The target was the Veg protein from Candidatus Limadaptatus, or possibly one domain of it. The site spanned a helix near the N-terminus, neighbouring strands and a proline-containing loop that ran into an acidic tail. All structures and outcomes described here came from model predictions, and none from experiment.

Target sequence: MRDSGKSILETKDGVRRLKGVPLLVRIDSGRGKTTVVRGRVDGVFPAVFTLRLDNGEIRSFSYSDVHTRGVMFLPPDDDKT

Starting antibody Fv, VH then VL: VH: EVQLVESGGGLIQPGGSLRLSCAASGLTDDYYSMHWVRQAPGKGLEWVSVLTYRGRIKYADSVKGRFTISRNNSKNTLYLQMNSLRAEDTAIYYCARYAPSSDGSWGQGTLVTVSS VL: DIQMTQSPSSVSASVGDRVTITCRASQGIDIWLAWYQQKPGKAPQLLIYAASLLQSGVPPRFSGSGSGTDFTLTITSLQPEDFASYYCQQYTYKGPRTFGGGTKVEIK

Predicted structure:
């Protein structure tokens, strides 16, 4: 219990440091389905955080989604240059 | 889970060639980069090459023009063709899935010794 | 190319000690820094990515901090299994993904 709580707290702190950073975000939707989108962390709240995606969509996720790697943050690919 | 197994290492004379293989199993998606990283005996880690998830290839300057990374999608196998080998290429060669796009899986390594 | 300067090159410490390892990048890399642990005769294992996010299964005594050019790995209560070498790596997409020189942590 305490170790799990510490891991989530560390994850929350890590997500807070991502605010405003351009990202690729890999989202595992289950059933082997994976998507990659561009966006940035917008809001960081006690139980959830939000991503503002480049397509205008706002999505929310829990910190456990990051801890369990259902949501992964990647550096932007420079393939667009 | 992803498992990576390197093979193809051995003893070779300077100027010779070897092809390393990295067989991957447990892959569930295409959003990963594959790397070769080497470690000379008693030394630190040195990045060698990447094949990105979008198919881009990059090499360290020390191997550019001599090494070629490639893959066979039907066999889920990554290759490193090493030509014009030099003594300073002596190292354990690891393949790795790029950490931010995976669980940071590395193979066990395969030893390449370049000596006359 | 971005050079990574890692210090110290080695440290001797007792079980229960706090150990701090630093990396400095020669140019800004935002948060795109990873920390690896390597035990003798084994492949490296990822500890931390994006400067501060723990890899699944990594004990919470490990933490990372920093952004820009200055980064820190901290072990808050050193355990016998933490005897290993530690490497930072920058992984921006703009060039070679260079490693720091490594830090050998020895348990007294």
């Amino acid at each position: 219990m305490r170790d799990s709580g510490k891991s989530i707290l560390e994850t929350k702190d890590g997500v807070r440091r991502l605010k405003g950073v351009p990202l690729l975000v890999r989202i595992d939707s289950g059933r082997g389905k994976t998507t990659v989108v561009r966006g940035r962390v917008d809001g960081v709240f006690p139980a959830v955080f939000t991503l503002r995606l480049d397509n205008g969509e706002i999505r929310s996720f829990s910190y456990s989604d990051v801890h369990t790697r259902g949501v992964m943050f990647l550096p932007p690919d420079d393939d667009k240059t | 889970e992803v498992q990576l197994v390197e093979s193809g290492g051995g003893l070779i004379q300077p100027g010779g060639s070897l092809r390393l293989s990295c067989a991957a199993s447990g892959l569930t998606d295409d959003y990963y980069s594959m790397h070769w990283v080497r470690q000379a005996p008693g030394k630190g880690l040195e990045w060698v090459s990447v094949l990105t998830y979008r198919g881009r290839i990059k090499y360290a300057d020390s191997v550019k023009g001599r090494f070629t990374i490639s893959r066979n999608n039907s066999k889920n196998t990554l290759y490193l063709q090493m030509n014009s080998l030099r003594a300073e290429d002596t190292a354990i060669y690891y393949c790795a899935r790029y950490a931010p796009s995976s669980d940071g899986s590395w193979g066990q390594g395969t030893l390449v010794t370049v000596s006359s | 190319d971005i050079q990574m300067t890692q210090s110290p090159s080695s440290v001797s410490a007792s079980v229960g000690d706090r150990v701090t390892i630093t990396c400095r990048a020669s140019q800004g890399i935002d948060i795109w820094l990873a920390w690896y642990q390597q035990k003798p005769g084994k492949a490296p294992q990822l500890l931390i990515y994006a400067a501060s996010l723990l890899q699944s299964g990594v004990p919470p005594r490990f933490s990372g901090s920093g952004s820009g050019t200055d980064f820190t790995l901290t072990i808050t209560s050193l355990q016998p299994e933490d005897f290993a070498s530690y490497y930072c790596q920058q992984y921006t997409y703009k060039g070679p993904r260079t490693f720091g020189g490594g830090t050998k942590v020895e348990i007294k």

Binder residues carry H: for the heavy chain or L: for the light chain, numbered sequentially along each chain rather than by an antibody scheme; target residues have no prefix. At the start, the light chain lay against Gly14, Leu18, Leu23 and the stretch from Phe73 to Asp78, while the heavy chain reached Arg26, Val36, Arg69 and Asp77 to Asp79. This design served as the first lead, and each trial was built on and compared with the current lead.

Trial 1 changed L:Leu54 to Phe, and predicted affinity increased. In CDR-L2, the leucine had only grazed Glu10 on the target helix, whereas the phenylalanine packed against it. The larger ring probably covered the nonpolar part of the glutamate side chain better. Although H:Arg56 lost its salt bridge to Asp78, this variant became the current lead.

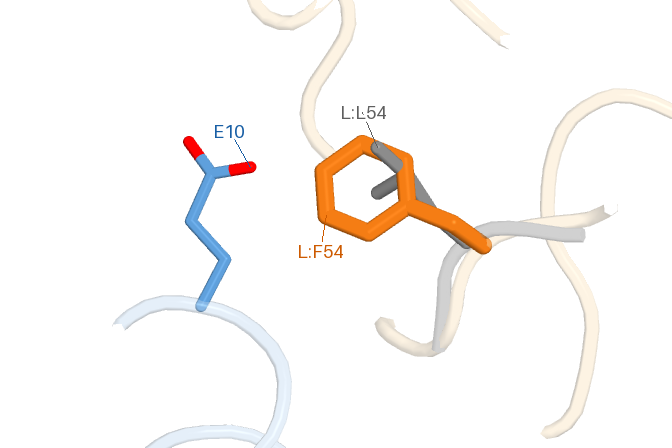
L:Leu54 to Phe beside Glu10, with the old side chain in gray, the new one in orange and the target's residues in blue. Here and below, any dashes link polar atoms that lie close in one sampled model; the description keeps to bonds found in a majority of the models.

Trial 2, L:Trp32 to Ile, ranked far worse. This CDR-L1 tryptophan had rested on Leu23, Phe73, Leu74, Pro75 and Pro76, and with isoleucine the complex could not be placed reliably. A small branched side chain presumably could not span the hydrophobic surface that the broad indole had covered.

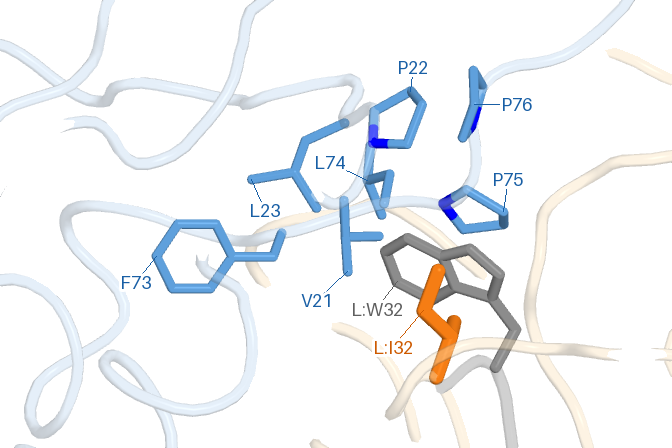
L:Trp32 to Ile, overlaid on the earlier design's pose, with Leu23 and Phe73 to Pro76.

Trial 3 combined L:Ser52 to Gln with L:Tyr93 to Lys and was disfavored by the calculation. The glutamine reached further than serine, packing against Gly14 and Arg17 and hydrogen bonding to the latter. In CDR-L3, however, lysine kept only the tyrosine's contact with Asp77, giving up Pro75 and Pro76. That lost packing may have outweighed the gain, but the mutations were not tested separately.

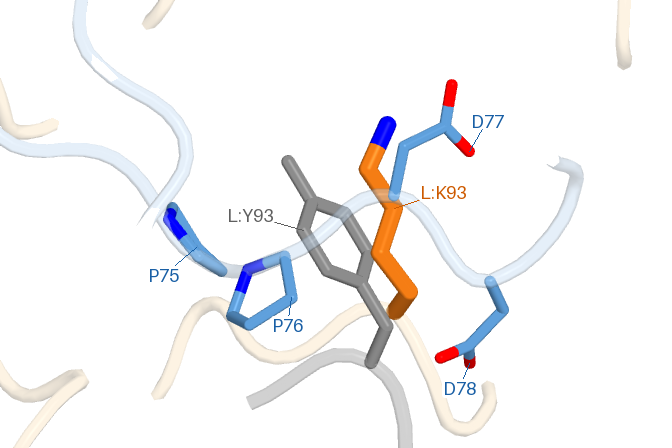
L:Tyr93 to Lys near Pro75, Pro76, Asp77 and Asp78.

In trial 4, L:Leu53 to Phe and L:Tyr91 to Leu gave a design expected to be a stronger binder. The CDR-L2 phenylalanine retained the leucine's contacts with Gly14, Val66 and Phe73 and added Val15 and Leu18. Glycine leaves room on a helix face, which may suit a flat ring. L:Leu91 largely withdrew from Pro75, while H:Arg56 regained its salt bridge and H:Arg97 no longer sat close to the like-charged Arg26. Fuller hydrophobic packing was a plausible cause, though not an isolated one. Both mutations were carried forward.

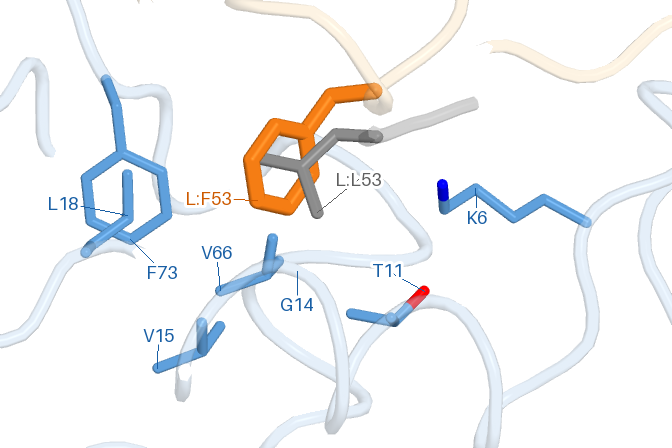
L:Leu53 to Phe among Gly14, Val15, Leu18, Val66 and Phe73.

Trial 5 changed the framework residue L:Tyr49 to Phe, and the design ranked lower. Tyrosine had lightly brushed Arg69, Met72 and Phe73; phenylalanine packed against Pro75 instead, and the H:Arg56 salt bridge to Asp78 disappeared. Removing the hydroxyl may have shifted the fit, but the contacts offered no clear explanation.

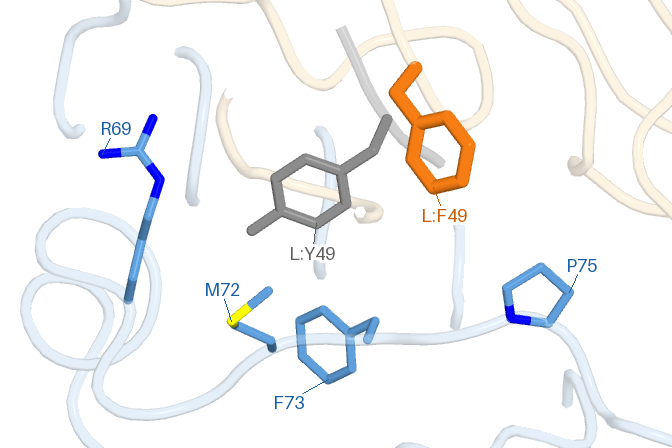
L:Tyr49 to Phe with Arg69, Met72, Phe73 and Pro75.

With L:Phe53 to Ile and L:Phe54 to Leu in trial 6, predicted affinity decreased sharply. Isoleucine held only Gly14 of the patch the ring had filled, and leucine skimmed Glu10 where phenylalanine had, in this lead, packed against Lys6. The binder shifted on the target, and H:Asp29 lost its salt bridge to Arg26. Removing both rings probably loosened the hold on the helix.

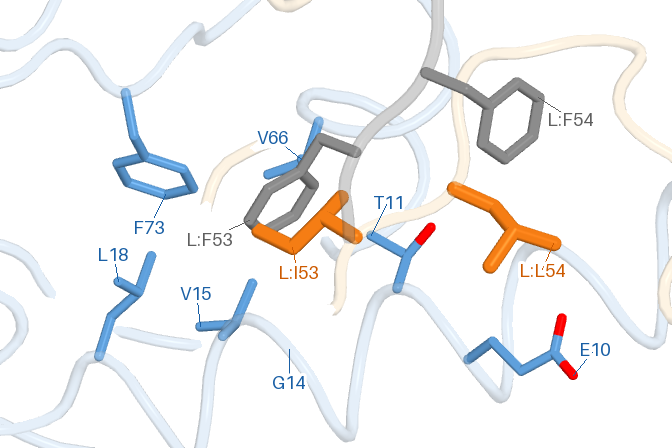
L:Phe53 to Ile and L:Phe54 to Leu, with Glu10, Gly14, Val15, Leu18, Val66 and Phe73.

Trial 7, L:Tyr93 to Ile, left the ranking about the same. Tyrosine had lain along Pro76 to Asp79 and hydrogen bonded to Asp79, while isoleucine packed only against Asp77 and Asp79. Neither the ring nor its hydrogen bond appeared essential here. The current lead kept its tyrosine.

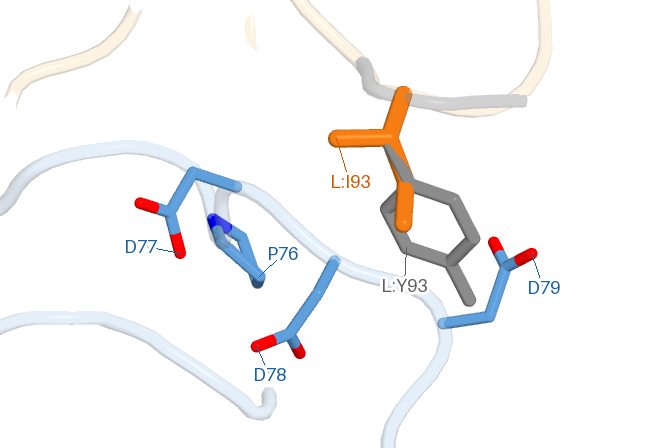
L:Tyr93 to Ile alongside Pro76, Asp77, Asp78 and Asp79.

When trial 8 changed H:Arg54 to Gly, predicted affinity was essentially unchanged. The CDR-H2 arginine had packed against Asp77 but also sat near the positive Arg38. Glycine made no lasting contact, and H:Tyr53 took up packing against Asp77. Lost contact and relieved repulsion may have cancelled out. The mutation was not kept.

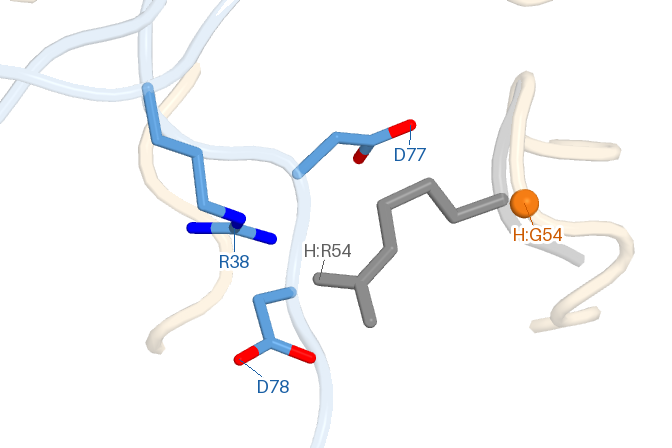
H:Arg54 to Gly near Arg38, Asp77 and Asp78.

Trial 9 paired H:Tyr32 to Arg with L:Phe53 to Met, and the result ranked much lower. Neither residue at H:32, in CDR-H1, touched the target consistently. Methionine kept Gly14 but lost Val15, Leu18, Val66 and Phe73, suggesting that a flexible hydrophobic chain was a poor substitute for the ring, although an indirect cost of the arginine remained possible.

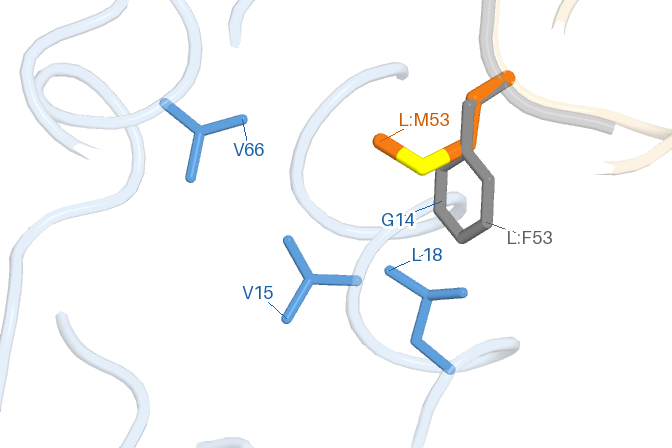
L:Phe53 to Met, with the old binder overlaid on the new pose, beside Gly14, Val15, Leu18 and Val66.

Trial 10 introduced H:Arg54 to Tyr and H:Pro100 to Gly, which the calculation favored. Tyrosine packed against Leu24, Arg38 and Asp77 and made a backbone hydrogen bond with Asp77. Like glycine earlier, it removed the positive charge near Arg38, but it also supplied a surface to pack with, which may explain the difference. In CDR-H3, the new glycine gave up the proline's packing on Met72 and Leu74. Their separate effects were unknown, and both entered the current lead.

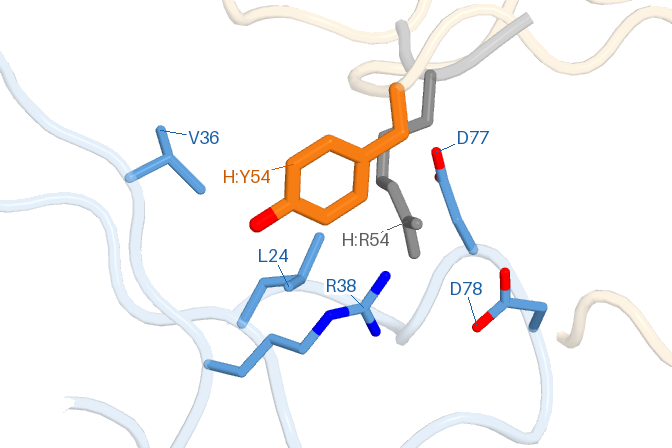
H:Arg54 to Tyr with Leu24, Arg38 and Asp77.

Trial 11, H:Tyr53 to Leu with L:Ile31 to Val, ranked higher. H:Leu53 kept Val36 but dropped Leu24, and L:Val31 met Leu18 as the isoleucine had. H:Tyr54 also stopped packing against Arg38. Both smaller side chains remained hydrophobic, like their partners, but the contacts did not account for the gain. The pair was carried forward.

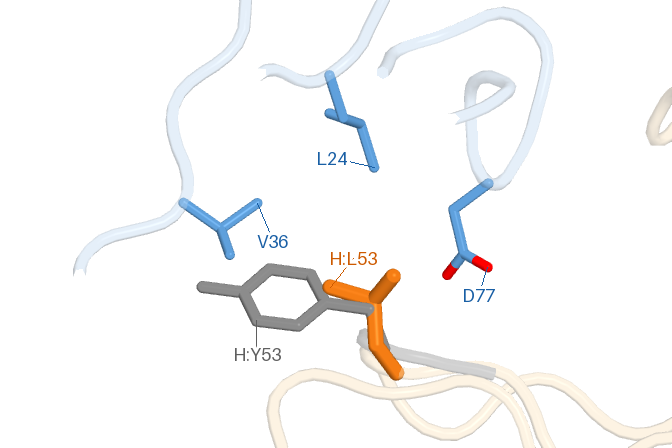
H:Tyr53 to Leu near Leu24, Val36 and Asp77.

After H:Ser102 to Arg and L:Phe53 to Leu in trial 12, the design was expected to be a much weaker binder. Serine had made no stable contact, whereas the CDR-H3 arginine packed against Arg69, bringing positive side chains together. Leucine kept Gly14 and Phe73 but lost Val15, Leu18 and Val66, and the H:Arg56 salt bridge broke. Either mutation could have contributed, though the thinner packing echoed the other replacements of this ring.

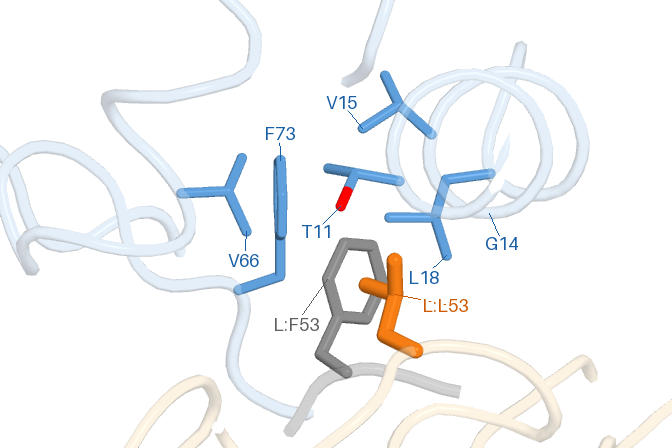
L:Phe53 to Leu among Gly14, Val15, Leu18, Val66 and Phe73.

Trial 13 changed H:Gly55 to Arg and H:Ser102 to Ala, and the design ranked about level with the current lead. The arginine only grazed Asp77, as glycine had, and alanine stayed as detached as serine. H:Tyr31 gained a backbone hydrogen bond with Arg26, to no evident benefit. Placing a positive charge near the acidic tail seemed insufficient without real contact, and neither mutation was kept.

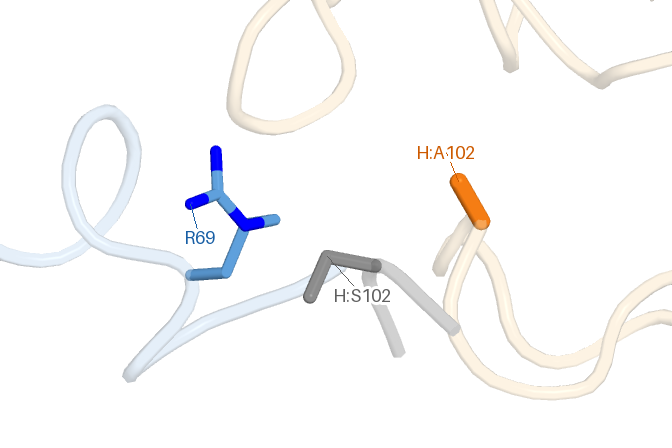
H:Ser102 to Ala near Arg69.

In trial 14, H:Tyr54 to Asp with L:Tyr93 to Trp decreased predicted affinity. Aspartate lost the tyrosine's packing and backbone hydrogen bond and put a negative charge beside Asp77. Tryptophan, despite its size, touched only Asp77 and Asp78, losing Pro76 and Asp79. The H:Thr52 hydrogen bond to Asp77 and the H:Arg56 salt bridge also went. Charge repulsion was a likely contributor, though the pairing prevented a firm assignment.

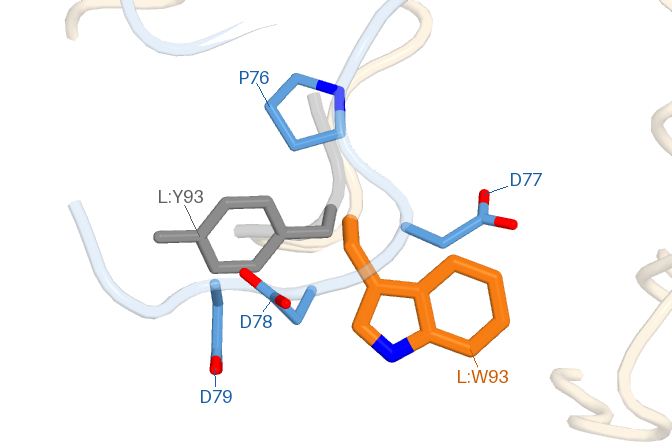
L:Tyr93 to Trp alongside Pro76, Asp77, Asp78 and Asp79.

Trial 15 made the reversions H:Tyr54 to Arg and L:Phe54 to Leu, and ranked worse. Arginine preserved the contacts with Asp77, including the backbone hydrogen bond, but lost Leu24 and again approached Arg38. Leucine gave up the packing on Glu10 and only brushed Lys6. The result was consistent with an advantage for aromatic rings at these positions, without showing which mattered more.

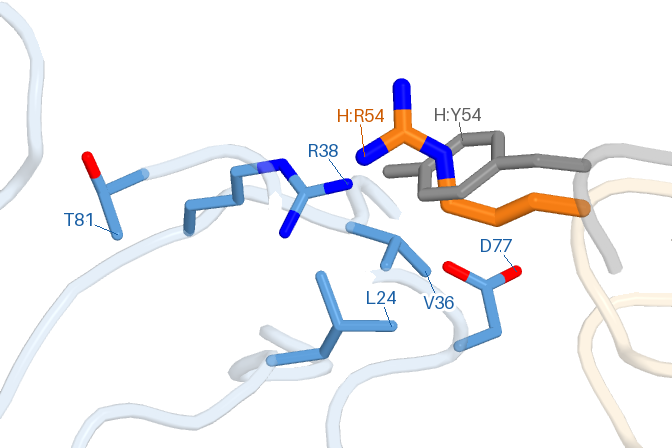
H:Tyr54 to Arg with Leu24, Arg38 and Asp77.

Trial 16, L:Trp32 to Val, was strongly disfavored by the calculation. Valine retained Pro75 and Pro76 but could not reach Val21, Leu23, Phe73 or Leu74. New hydrogen bonds from H:Leu53 to Asp77 and from L:Arg97 to the Pro76 backbone did not compensate. Together with the isoleucine result, this suggested that the patch needed a large, flat side chain rather than hydrophobicity alone.

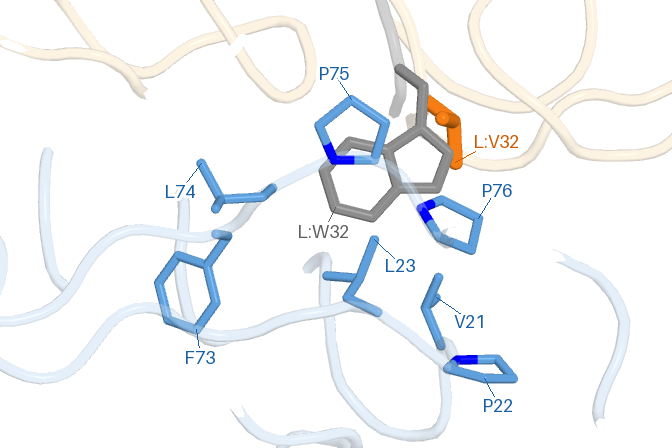
L:Trp32 to Val with Val21, Leu23 and Phe73 to Pro76.

Trial 17 coupled H:Ala99 to Gly with L:Phe53 to Ile, and predicted affinity fell. Glycine lost the alanine's faint contact with Met72 and Leu74. Isoleucine reached Gly14 and Val15 but not Leu18, Val66 or Phe73, and H:Tyr54 lost both Leu24 and its backbone hydrogen bond. Incomplete filling of the patch beside the helix was again a likely factor, though added CDR-H3 flexibility could also have mattered.

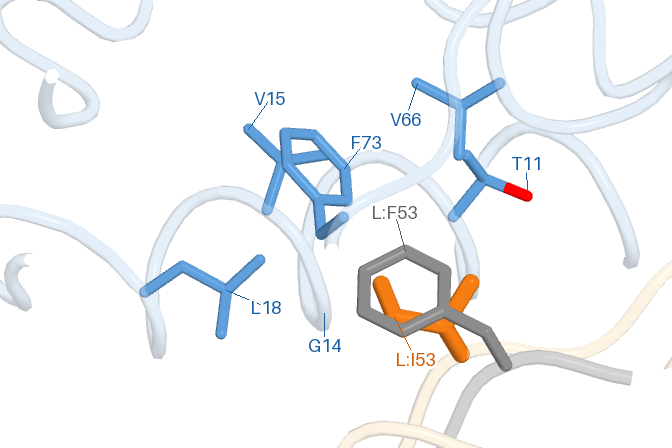
L:Phe53 to Ile among Gly14, Val15, Leu18, Val66 and Phe73.

With H:Arg56 to Lys and L:Tyr93 to Gly, trial 18 ranked lower. Lysine kept the positive charge but lost the arginine's packing on Asp77 and Asp78 and its salt bridge to Asp78. Glycine scarcely met the tail that tyrosine had lain along. Since isoleucine had been tolerated at L:93, the cost probably came from removing that side chain altogether, from losing the arginine's reach, or from both.

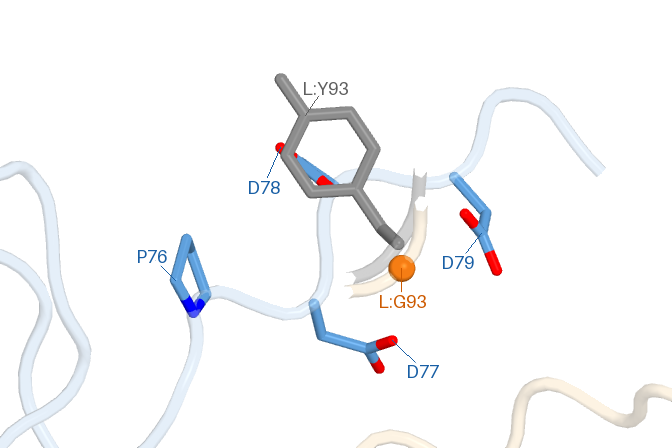
L:Tyr93 to Gly alongside Pro76, Asp77, Asp78 and Asp79.

The best design overall was the lead from trial 11, which ranked far better than the start and had a confidently predicted interface. It carried H:Tyr53 to Leu, H:Arg54 to Tyr, H:Pro100 to Gly, L:Ile31 to Val, L:Leu53 to Phe, L:Leu54 to Phe and L:Tyr91 to Leu.

Its sequence, VH then VL: VH: EVQLVESGGGLIQPGGSLRLSCAASGLTDDYYSMHWVRQAPGKGLEWVSVLTLYGRIKYADSVKGRFTISRNNSKNTLYLQMNSLRAEDTAIYYCARYAGSSDGSWGQGTLVTVSS VL: DIQMTQSPSSVSASVGDRVTITCRASQGIDVWLAWYQQKPGKAPQLLIYAASFFQSGVPPRFSGSGSGTDFTLTITSLQPEDFASYYCQQLTYKGPRTFGGGTKVEIK

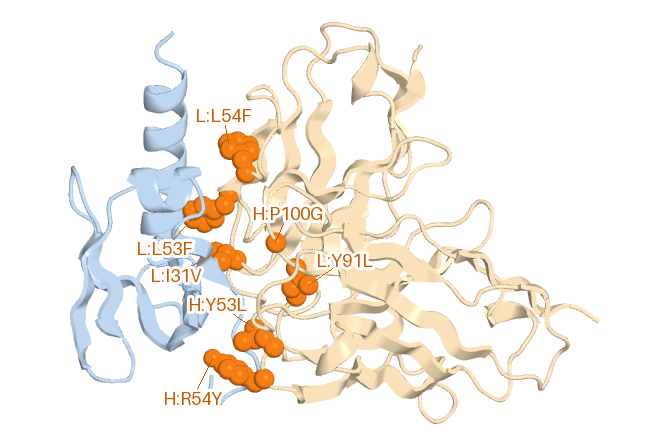
The whole final complex, with the target in pale blue, the binder in pale orange and the side chains that differ from the start as orange spheres.

For this target, the predictions favored aromatic side chains on two adjoining hydrophobic patches. L:Trp32 covered Val21, Leu23 and Phe73 to Pro76, and shrinking it was very costly even with no other mutation. L:Phe53 covered Gly14, Val15, Leu18, Val66 and Phe73; every design that replaced it with Leu, Ile or Met ranked lower, though each carried a second mutation. Phenylalanine was also preferred to leucine at L:54, beside Glu10, and tyrosine to phenylalanine at L:49.

Along the acidic tail, the calculation favored a neutral ring at H:54, between Leu24 and Asp77, an arginine at H:56 to pair with Asp78, and tyrosine or isoleucine at L:93. Smaller hydrophobic residues sufficed at H:53 against Val36 and at L:31 against Leu18. The changes to avoid, by these predictions, were trading the central rings for aliphatic side chains, placing like charges beside Arg38 or Asp77, and giving up broad packing for extra hydrogen bonds.